Student: The target is the hydroperoxide stress response regulator OhrR from Limnobacter: MKFENPLALENQLCFSLYATSLAITQVYKPMLAALGLTFPQYLVMLILWKEDGVSLISIARQLGQQPGALTPVIKRMAEQGLLTRNRSSADERQLQIYLTETGKAIREQVVHVQSCVFEKCGMSPEELLRLKGELDELRDRLLEDTP

The starting nanobody, numbered sequentially along its chain, is: QVQLVESGGGPVEAGGSLRLSCAASGRTSSIVYMAWFRQAPGKEREFLSVLFLDVNSPSIADSVKGRFTMSRDPAKITVYLQMNGLKPEDTAVYYCAAQVLLGGPGGDDYDFTIDWGQGTQVTVSS

Here is the predicted structure of the unmutated complex.
């Protein structure tokens, strides 16, 4: 791979990934705020809308985050009435996370958010799927090494 | 902060109807949604309905679907809970809630809080 200036910011793959992540988050923010969600909370909700009653450790693993980084997000969501934290009788050291009825009701509104964000990307569905596949493969390669 | 005032509660005979209202004041431009809950004696607070103000499309809990409906006054920040076919088990204190945006969504750190009304008693006699 050749670049005219290999140390220039605009030639850095790491910057492209970082800046794109920030840009797409900014697109989501106002629409998620209209549903009472921050972006990290939205990601947690996506997991819970698929499968309720999962552990904090499972949510953190699916998001590629440390459980300690997710703990304050979950605590705040509970304070906002989106979810509850119940201790599992089968594992006293592990809390299970359940949606409230309020949290379930937000799901009905989220389809509109996704459509609007995809329109802002200005790409065909095929282009978006290809890009997602390339990003997923890169992430898997970067995570291939053992800790 | 917003202030929420419920009204329209009171005694009603089984099979009757009531319309609860909740008027919001204060920072009402920051309200994301308004919701109705109830709490019967000795029970946990129960979700009934939510209305997102930007979408104006209410969601109703299955337990009261077909009997209760939620609506909004288009001219002001007031929501209603129309309750039909009331039963003695609907006896509870009914609460209005509002989720309120703290800070602007354009900032990096924004959050939400829930403001509650004081509640209005509904008593359904047989």
């Amino acid at each position: 791979m050749k670049f005219e200036n290999p140390l220039a910011l605009e030639n850095q793959l790491c910057f492209s990934l970082y800046a794109t992540s920030l840009a797409i988050t900014q697109v989501y923010k106002p629409m998620l705020a209209a549903l009472g969600l921050t972006f990290p909370q939205y990601l947690v909700m996506l997991i819970l809308w698929k499968e309720d009653g999962v552990s904090l450790i499972s949510i953190a693993r699916q998001l590629g985050q440390q459980p300690g980084a997710l703990t304050p997000v979950i605590k705040r969501m509970a304070e906002q009435g989106l979810l509850t934290r119940n201790r599992s009788s089968a594992d006293e050291r592990q809390l299970q996370i359940y949606l409230t009825e309020t949290g379930k009701a937000i799901r009905e509104q989220v389809v509109h958010v996704q459509s609007c964000v995809f329109e802002k990307c200005g790409m065909s569905p095929e282009e978006l799927l290809r890009l997602k596949g390339e990003l997923d493969e890169l992430r898997d390669r970067l995570l291939e090494d053992t800790p | 902060q917003v202030q929420l005032v419920e009204s329209g509660g009171g005694p009603v005979e089984a099979g009757g109807s009531l319309r609860l209202s909740c008027a919001a004041s204060g920072r009402t431009s920051s309200i994301v949604y308004m919701a109705w809950f109830r709490q019967a004696p000795g029970k946990e607070r129960e979700f009934l309905s939510v209305l997102f103000l930007d979408v104006n499309s209410p969601s109703i809990a299955d337990s009261v679907k077909g009997r209760f409906t939620m609506s909004r006054d288009p001219a002001k920040i007031t929501v209603y809970l129309q309750m039909n076919g009331l039963k003695p088990e609907d006896t509870a204190v009914y609460y209005c809630a509002a989720q309120v945006l703290l800070g602007g969504p354009g900032g990096d750190d924004y959050d939400f809080t829930i403001d509650w009304g004081q509640g209005t008693q509904v008593t359904v006699s047989s």

Tutor: Every structure and binding effect here is predicted rather than measured.

Student: Would F112R make a stronger or weaker candidate?

Tutor: Weaker, the prediction suggests. F112, in the binder's CDR3, rests against target A33, G36, L37 and Q80, with a backbone hydrogen bond to R76. The variant has no reliable pose. A flexible, charged arginine probably suits this largely nonpolar patch poorly.

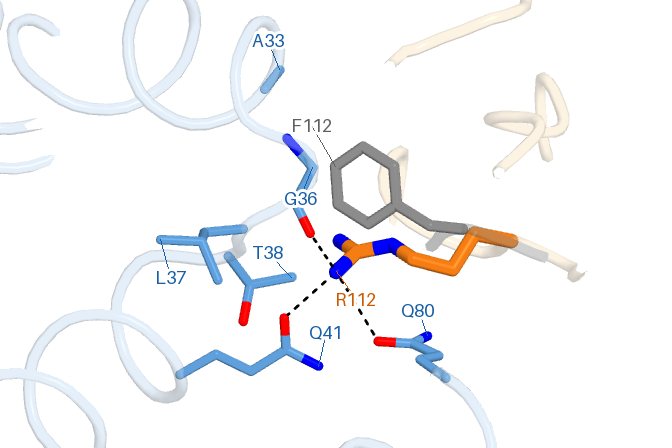
F112R beside target A33, G36, L37 and Q80, with the old side chain gray, the new orange and target residues blue. Only one of the repeated predictions is pictured each time, with dashes for its possible hydrogen bonds; the description keeps to bonds found in a majority of the models.

Student: Does P105E make the binder stick better?

Tutor: No, predicted binding worsens. This CDR3 proline only grazes target K29, P30 and A33, yet the glutamate variant cannot be placed confidently. Proline's stiffness may help shape the loop.

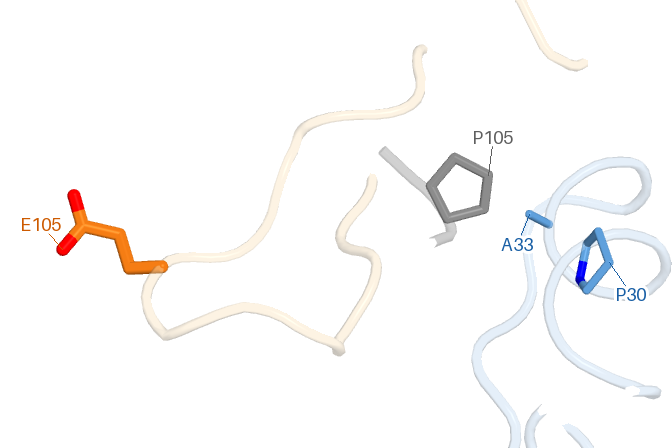
P105E laid onto the earlier pose, near target P30 and A33.

Student: If the binder carried V55L, would binding get stronger?

Tutor: Yes, in the model. In CDR2, valine just brushes target Q109, whereas leucine packs against it, presumably through its longer reach. Binder S57 also gains a hydrogen bond to Q109, though binder D111 loses its bond to target Q80. This becomes the baseline.

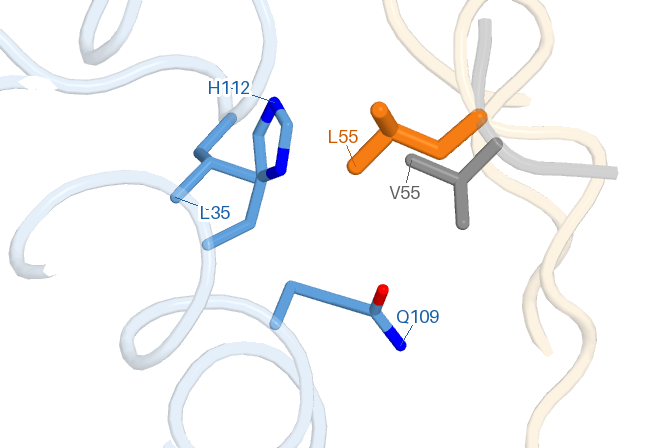
V55L with target L35, Q109 and H112.

Student: With D111E, F112N and T113V together, which way would binding move?

Tutor: Sharply downward, by prediction. In the baseline's CDR3, D111 forms a salt bridge with target R76, T113 skims that arginine, and F112 covers the nonpolar patch. No dependable pose remains. Losing the ring is a plausible cause, but the mutations' effects cannot be separated.

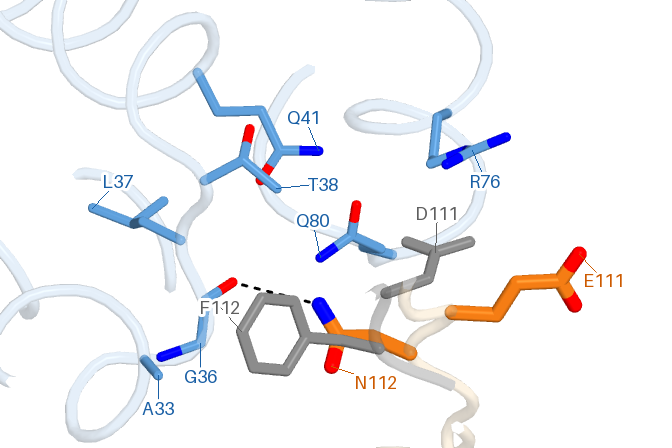
F112N and D111E near target A33, G36, L37, R76 and Q80.

Student: How would Y110K change engagement with the target?

Tutor: It greatly weakens modelled engagement. This CDR3 tyrosine lies against target K29, A33 and T38, while the lysine variant has no settled position. Lysine lacks the flat ring and may also be repelled by K29.

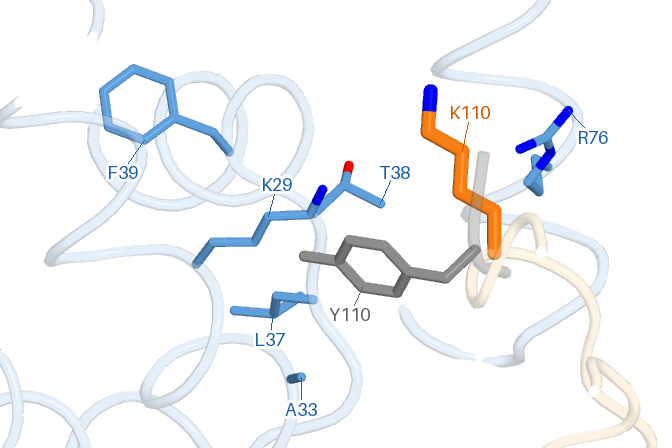
Y110K with target K29, A33 and T38.

Student: Would V32L, P105Y and D108W make a stronger or weaker candidate?

Tutor: Much weaker, as computed. V32 in CDR1 sits against target A34 and L35, while in CDR3, P105 lies at the interface's edge and D108 pairs with target K29. Every replacement is bulkier, and tryptophan removes a charge. Crowding is possible, but without a trustworthy pose I cannot single out a cause.

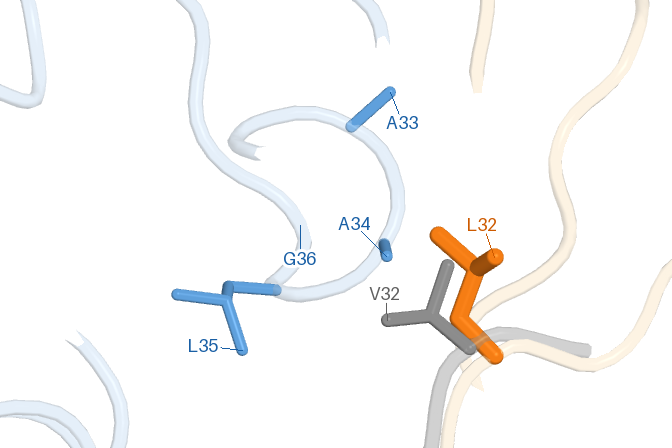
V32L beside target A33, A34, L35 and G36.

Student: Does F112L help it stick?

Tutor: No, predicted binding is far worse, with no convincing pose. Leucine keeps the hydrophobic character, so that alone seems insufficient. The surface around target G36, which has no side chain, probably favors a broad, flat ring.

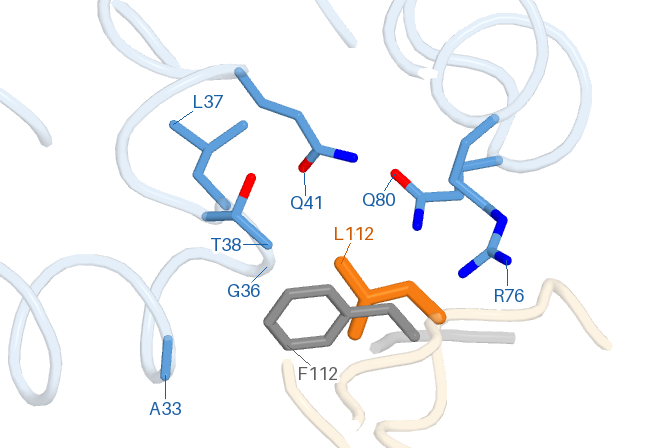
F112L with target A33, G36, L37 and Q80.

Student: If the binder carried Y110V, would binding strengthen?

Tutor: No, it is expected to weaken greatly, and the pose becomes uncertain. Valine is probably too short to span target K29, A33 and T38. Since it is uncharged, repulsion cannot be the whole story at this position; the ring itself seems important.

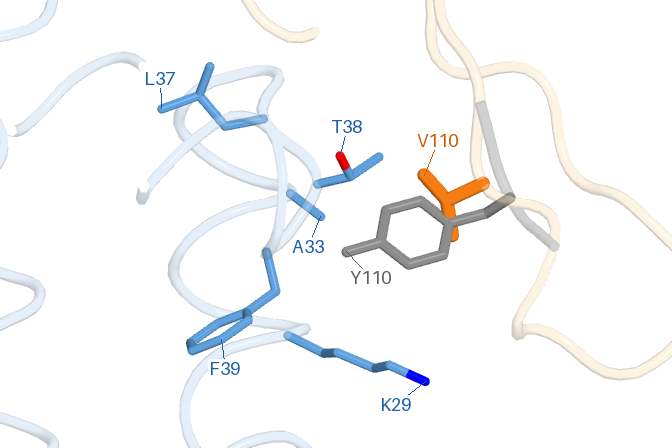
Y110V with target K29, A33 and T38.

Student: Which way would D108S move binding?

Tutor: Downward, the model suggests, with no secure pose. Serine is polar but neutral, so it cannot replace the aspartate's salt bridge to target K29. That attraction may help anchor CDR3 in this baseline.

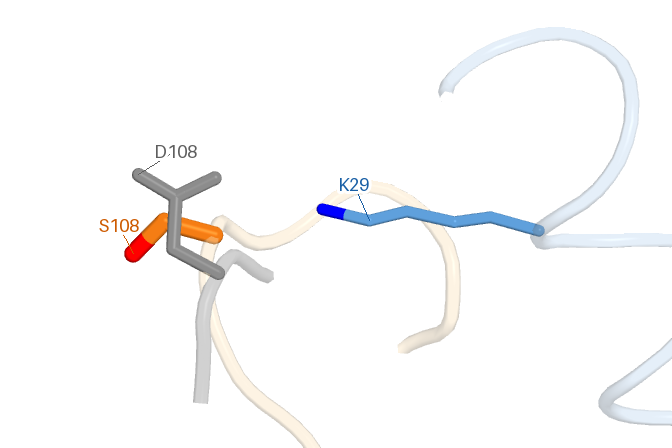
D108S beside target K29.

Student: How would G107L with Y110L change engagement?

Tutor: They weaken predicted engagement and leave the pose unresolved. Binder G107 hydrogen-bonds to target K29 through its backbone, and Y110 packs against the same lysine. Leucines would restrict the glycine's backbone freedom and remove the ring; either could matter.

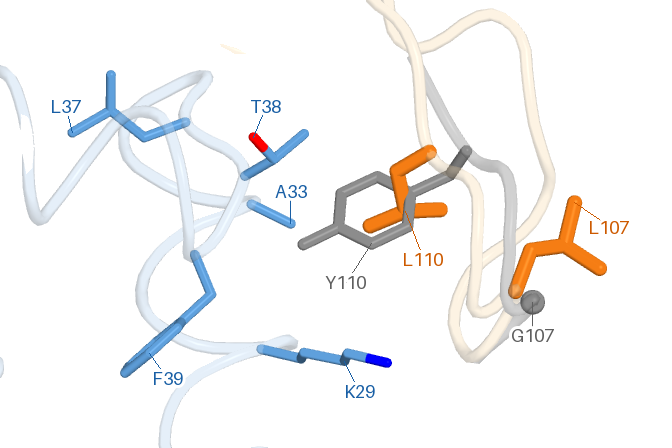
Y110L and G107L near target K29, A33 and T38.

Student: Would P58T make a stronger or weaker candidate?

Tutor: Stronger, by prediction, so it joins the baseline. The CDR2 proline has no lasting contact, and threonine only grazes target Q109. That explains little, though freeing the backbone might help CDR2 settle.

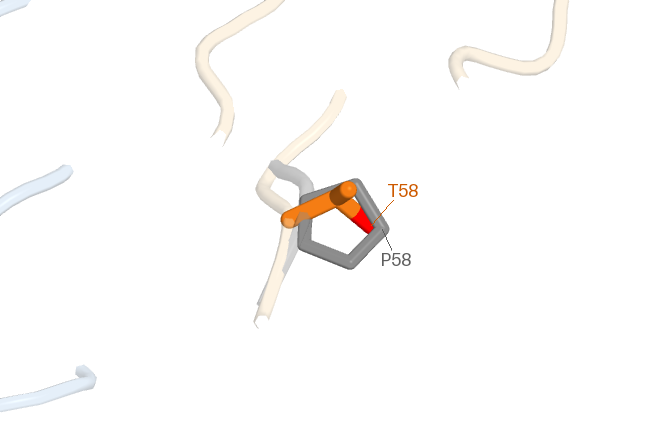
P58T, with no target residue close enough to be drawn.

Student: Do Y33Q, Y110K and F112H make it stick better?

Tutor: No, computed binding is far worse, without a credible pose. Y33 in CDR1 meets target T102, Y110 meets K29 and T38, and F112 covers the patch around target G36. Histidine keeps a ring, albeit smaller and more polar, but Y110K was already very damaging alone, so this says little about the other mutations.

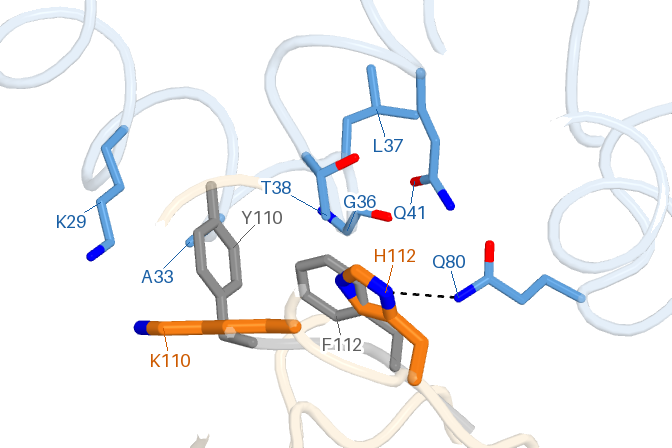
F112H and Y110K near target K29, A33, G36, L37 and T38.

Student: If the baseline reverted through L55V, would binding strengthen?

Tutor: No, it is predicted to weaken. Leucine now lightly touches target L35 and Q109, while valine reaches only Q109. Binder D54 gains packing against target A34, apparently without compensating. Both directions of this swap favor leucine, which stays.

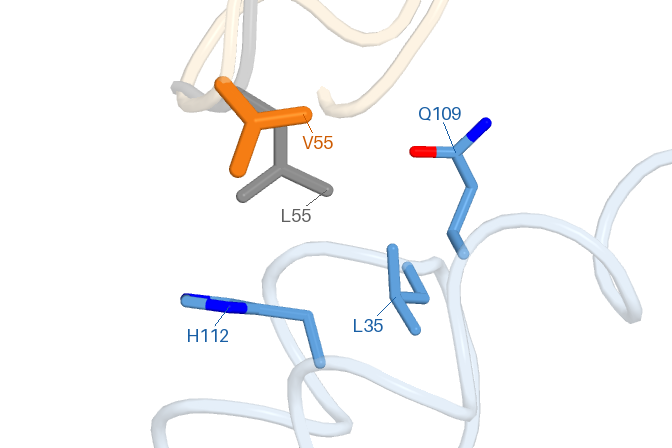
L55V with target L35, Q109 and H112.

Student: Which way would S57T, G103P and I114N move binding?

Tutor: Upward, in the model, and all are carried forward. In CDR3, I114 only brushes target Q80, whereas asparagine's amide hydrogen-bonds to that residue's backbone. T57 in CDR2 keeps serine's bond to target Q109. Binder position 103 has no steady contact either way, though proline may stiffen CDR3, and binder Y110 regains packing against target A33. The credit cannot be divided.

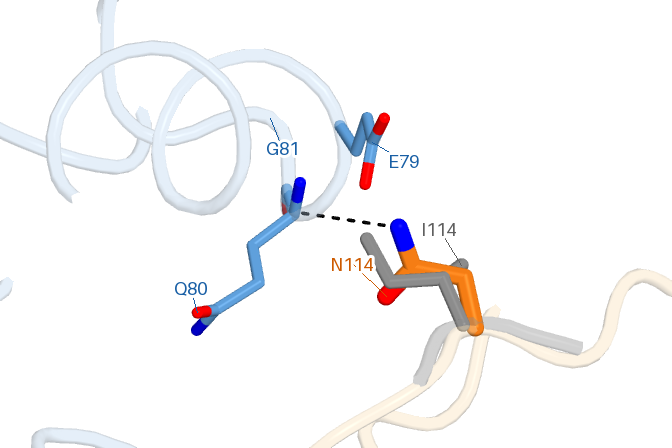
I114N beside target E79, Q80 and G81.

Student: How would D54K, P103L and N114Y change engagement?

Tutor: They greatly weaken predicted engagement, leaving no reliable pose. D54 in CDR2 skims target A34, binder P103 makes no steady contact, and binder N114 bonds to the backbone of target Q80. Tyrosine probably cannot reproduce that close bond, and leucine may loosen the loop, but no mutation is isolated.

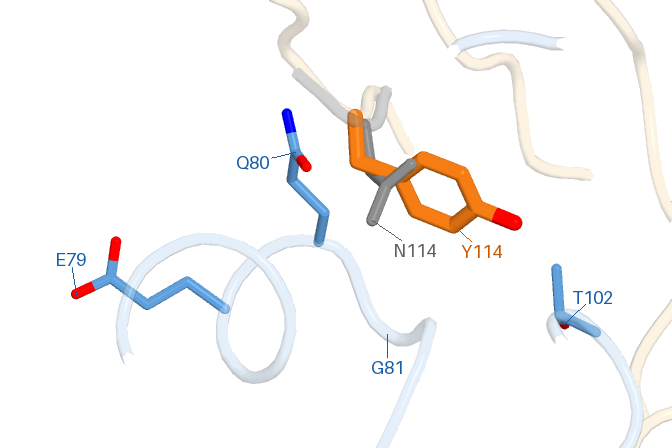
N114Y with target E79, Q80, G81 and T102.

Student: Would D54K with Q99N make a stronger or weaker candidate?

Tutor: Stronger, as modelled, and both are kept. Binder K54 packs against target A34, perhaps using its long carbon chain. In CDR3, Q99 grazes target Q80, while the shorter asparagine grazes G36 instead. Binder Y33 gains packing against target L35, D111 regains its hydrogen bond to Q80, and F112 trades packing on Q80 for a backbone bond to it. Neither mutation earns sole credit, but D54K is tolerated here, which points toward P103L or N114Y for the previous loss.

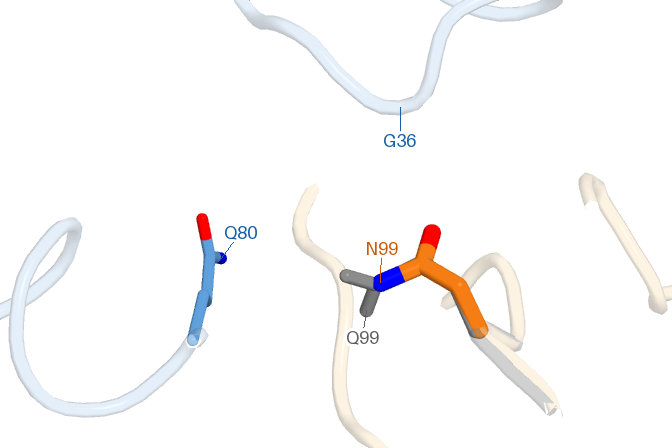
Q99N with target G36 and Q80.

Student: Which design is best overall?

Tutor: This last one, carrying D54K, V55L, S57T, P58T, Q99N, G103P and I114N. It has a confident modelled interface and is predicted to bind far better than the start.

Its sequence is: QVQLVESGGGPVEAGGSLRLSCAASGRTSSIVYMAWFRQAPGKEREFLSVLFLKLNTTSIADSVKGRFTMSRDPAKITVYLQMNGLKPEDTAVYYCAANVLLPGPGGDDYDFTNDWGQGTQVTVSS

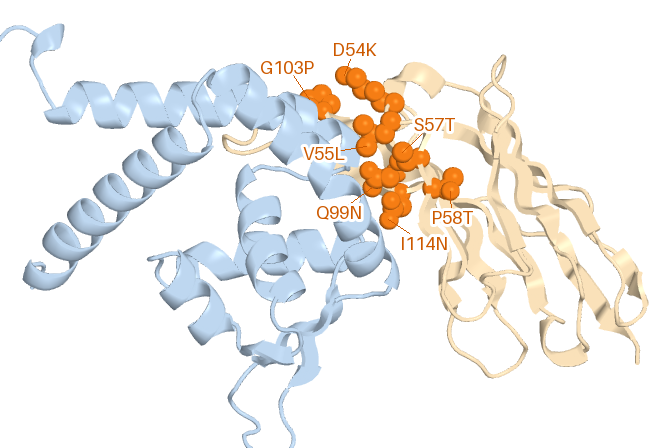
The final complex, with the target pale blue, the binder pale orange and side chains that differ from the start as orange spheres.

Student: What does this target want from a binder?

Tutor: The predictions favor aromatic rings in CDR3: Y110 against target K29 and A33, and F112 over target A33, G36 and L37. Between them, acidic D111 pairs with target R76, while the small amide of binder N114 bonds to the backbone of target Q80.

Elsewhere, binder V32, Y33, F52 and K54 pack around target A34 and L35, and framework F47 lies against target E101, T102 and A105. The hydroxyl-bearing binder residues T57 and S59 hydrogen-bond to target Q109 and E108 respectively. Most of these positions were never varied alone, so their preferences are less certain. The clearer preferences in CDR2 are leucine over valine at 55 and threonine over proline at 58.

The predictions argue against charged or aliphatic replacements for binder Y110 and F112. They also discourage P105E and D108S, although neither position is a main contact in the final model.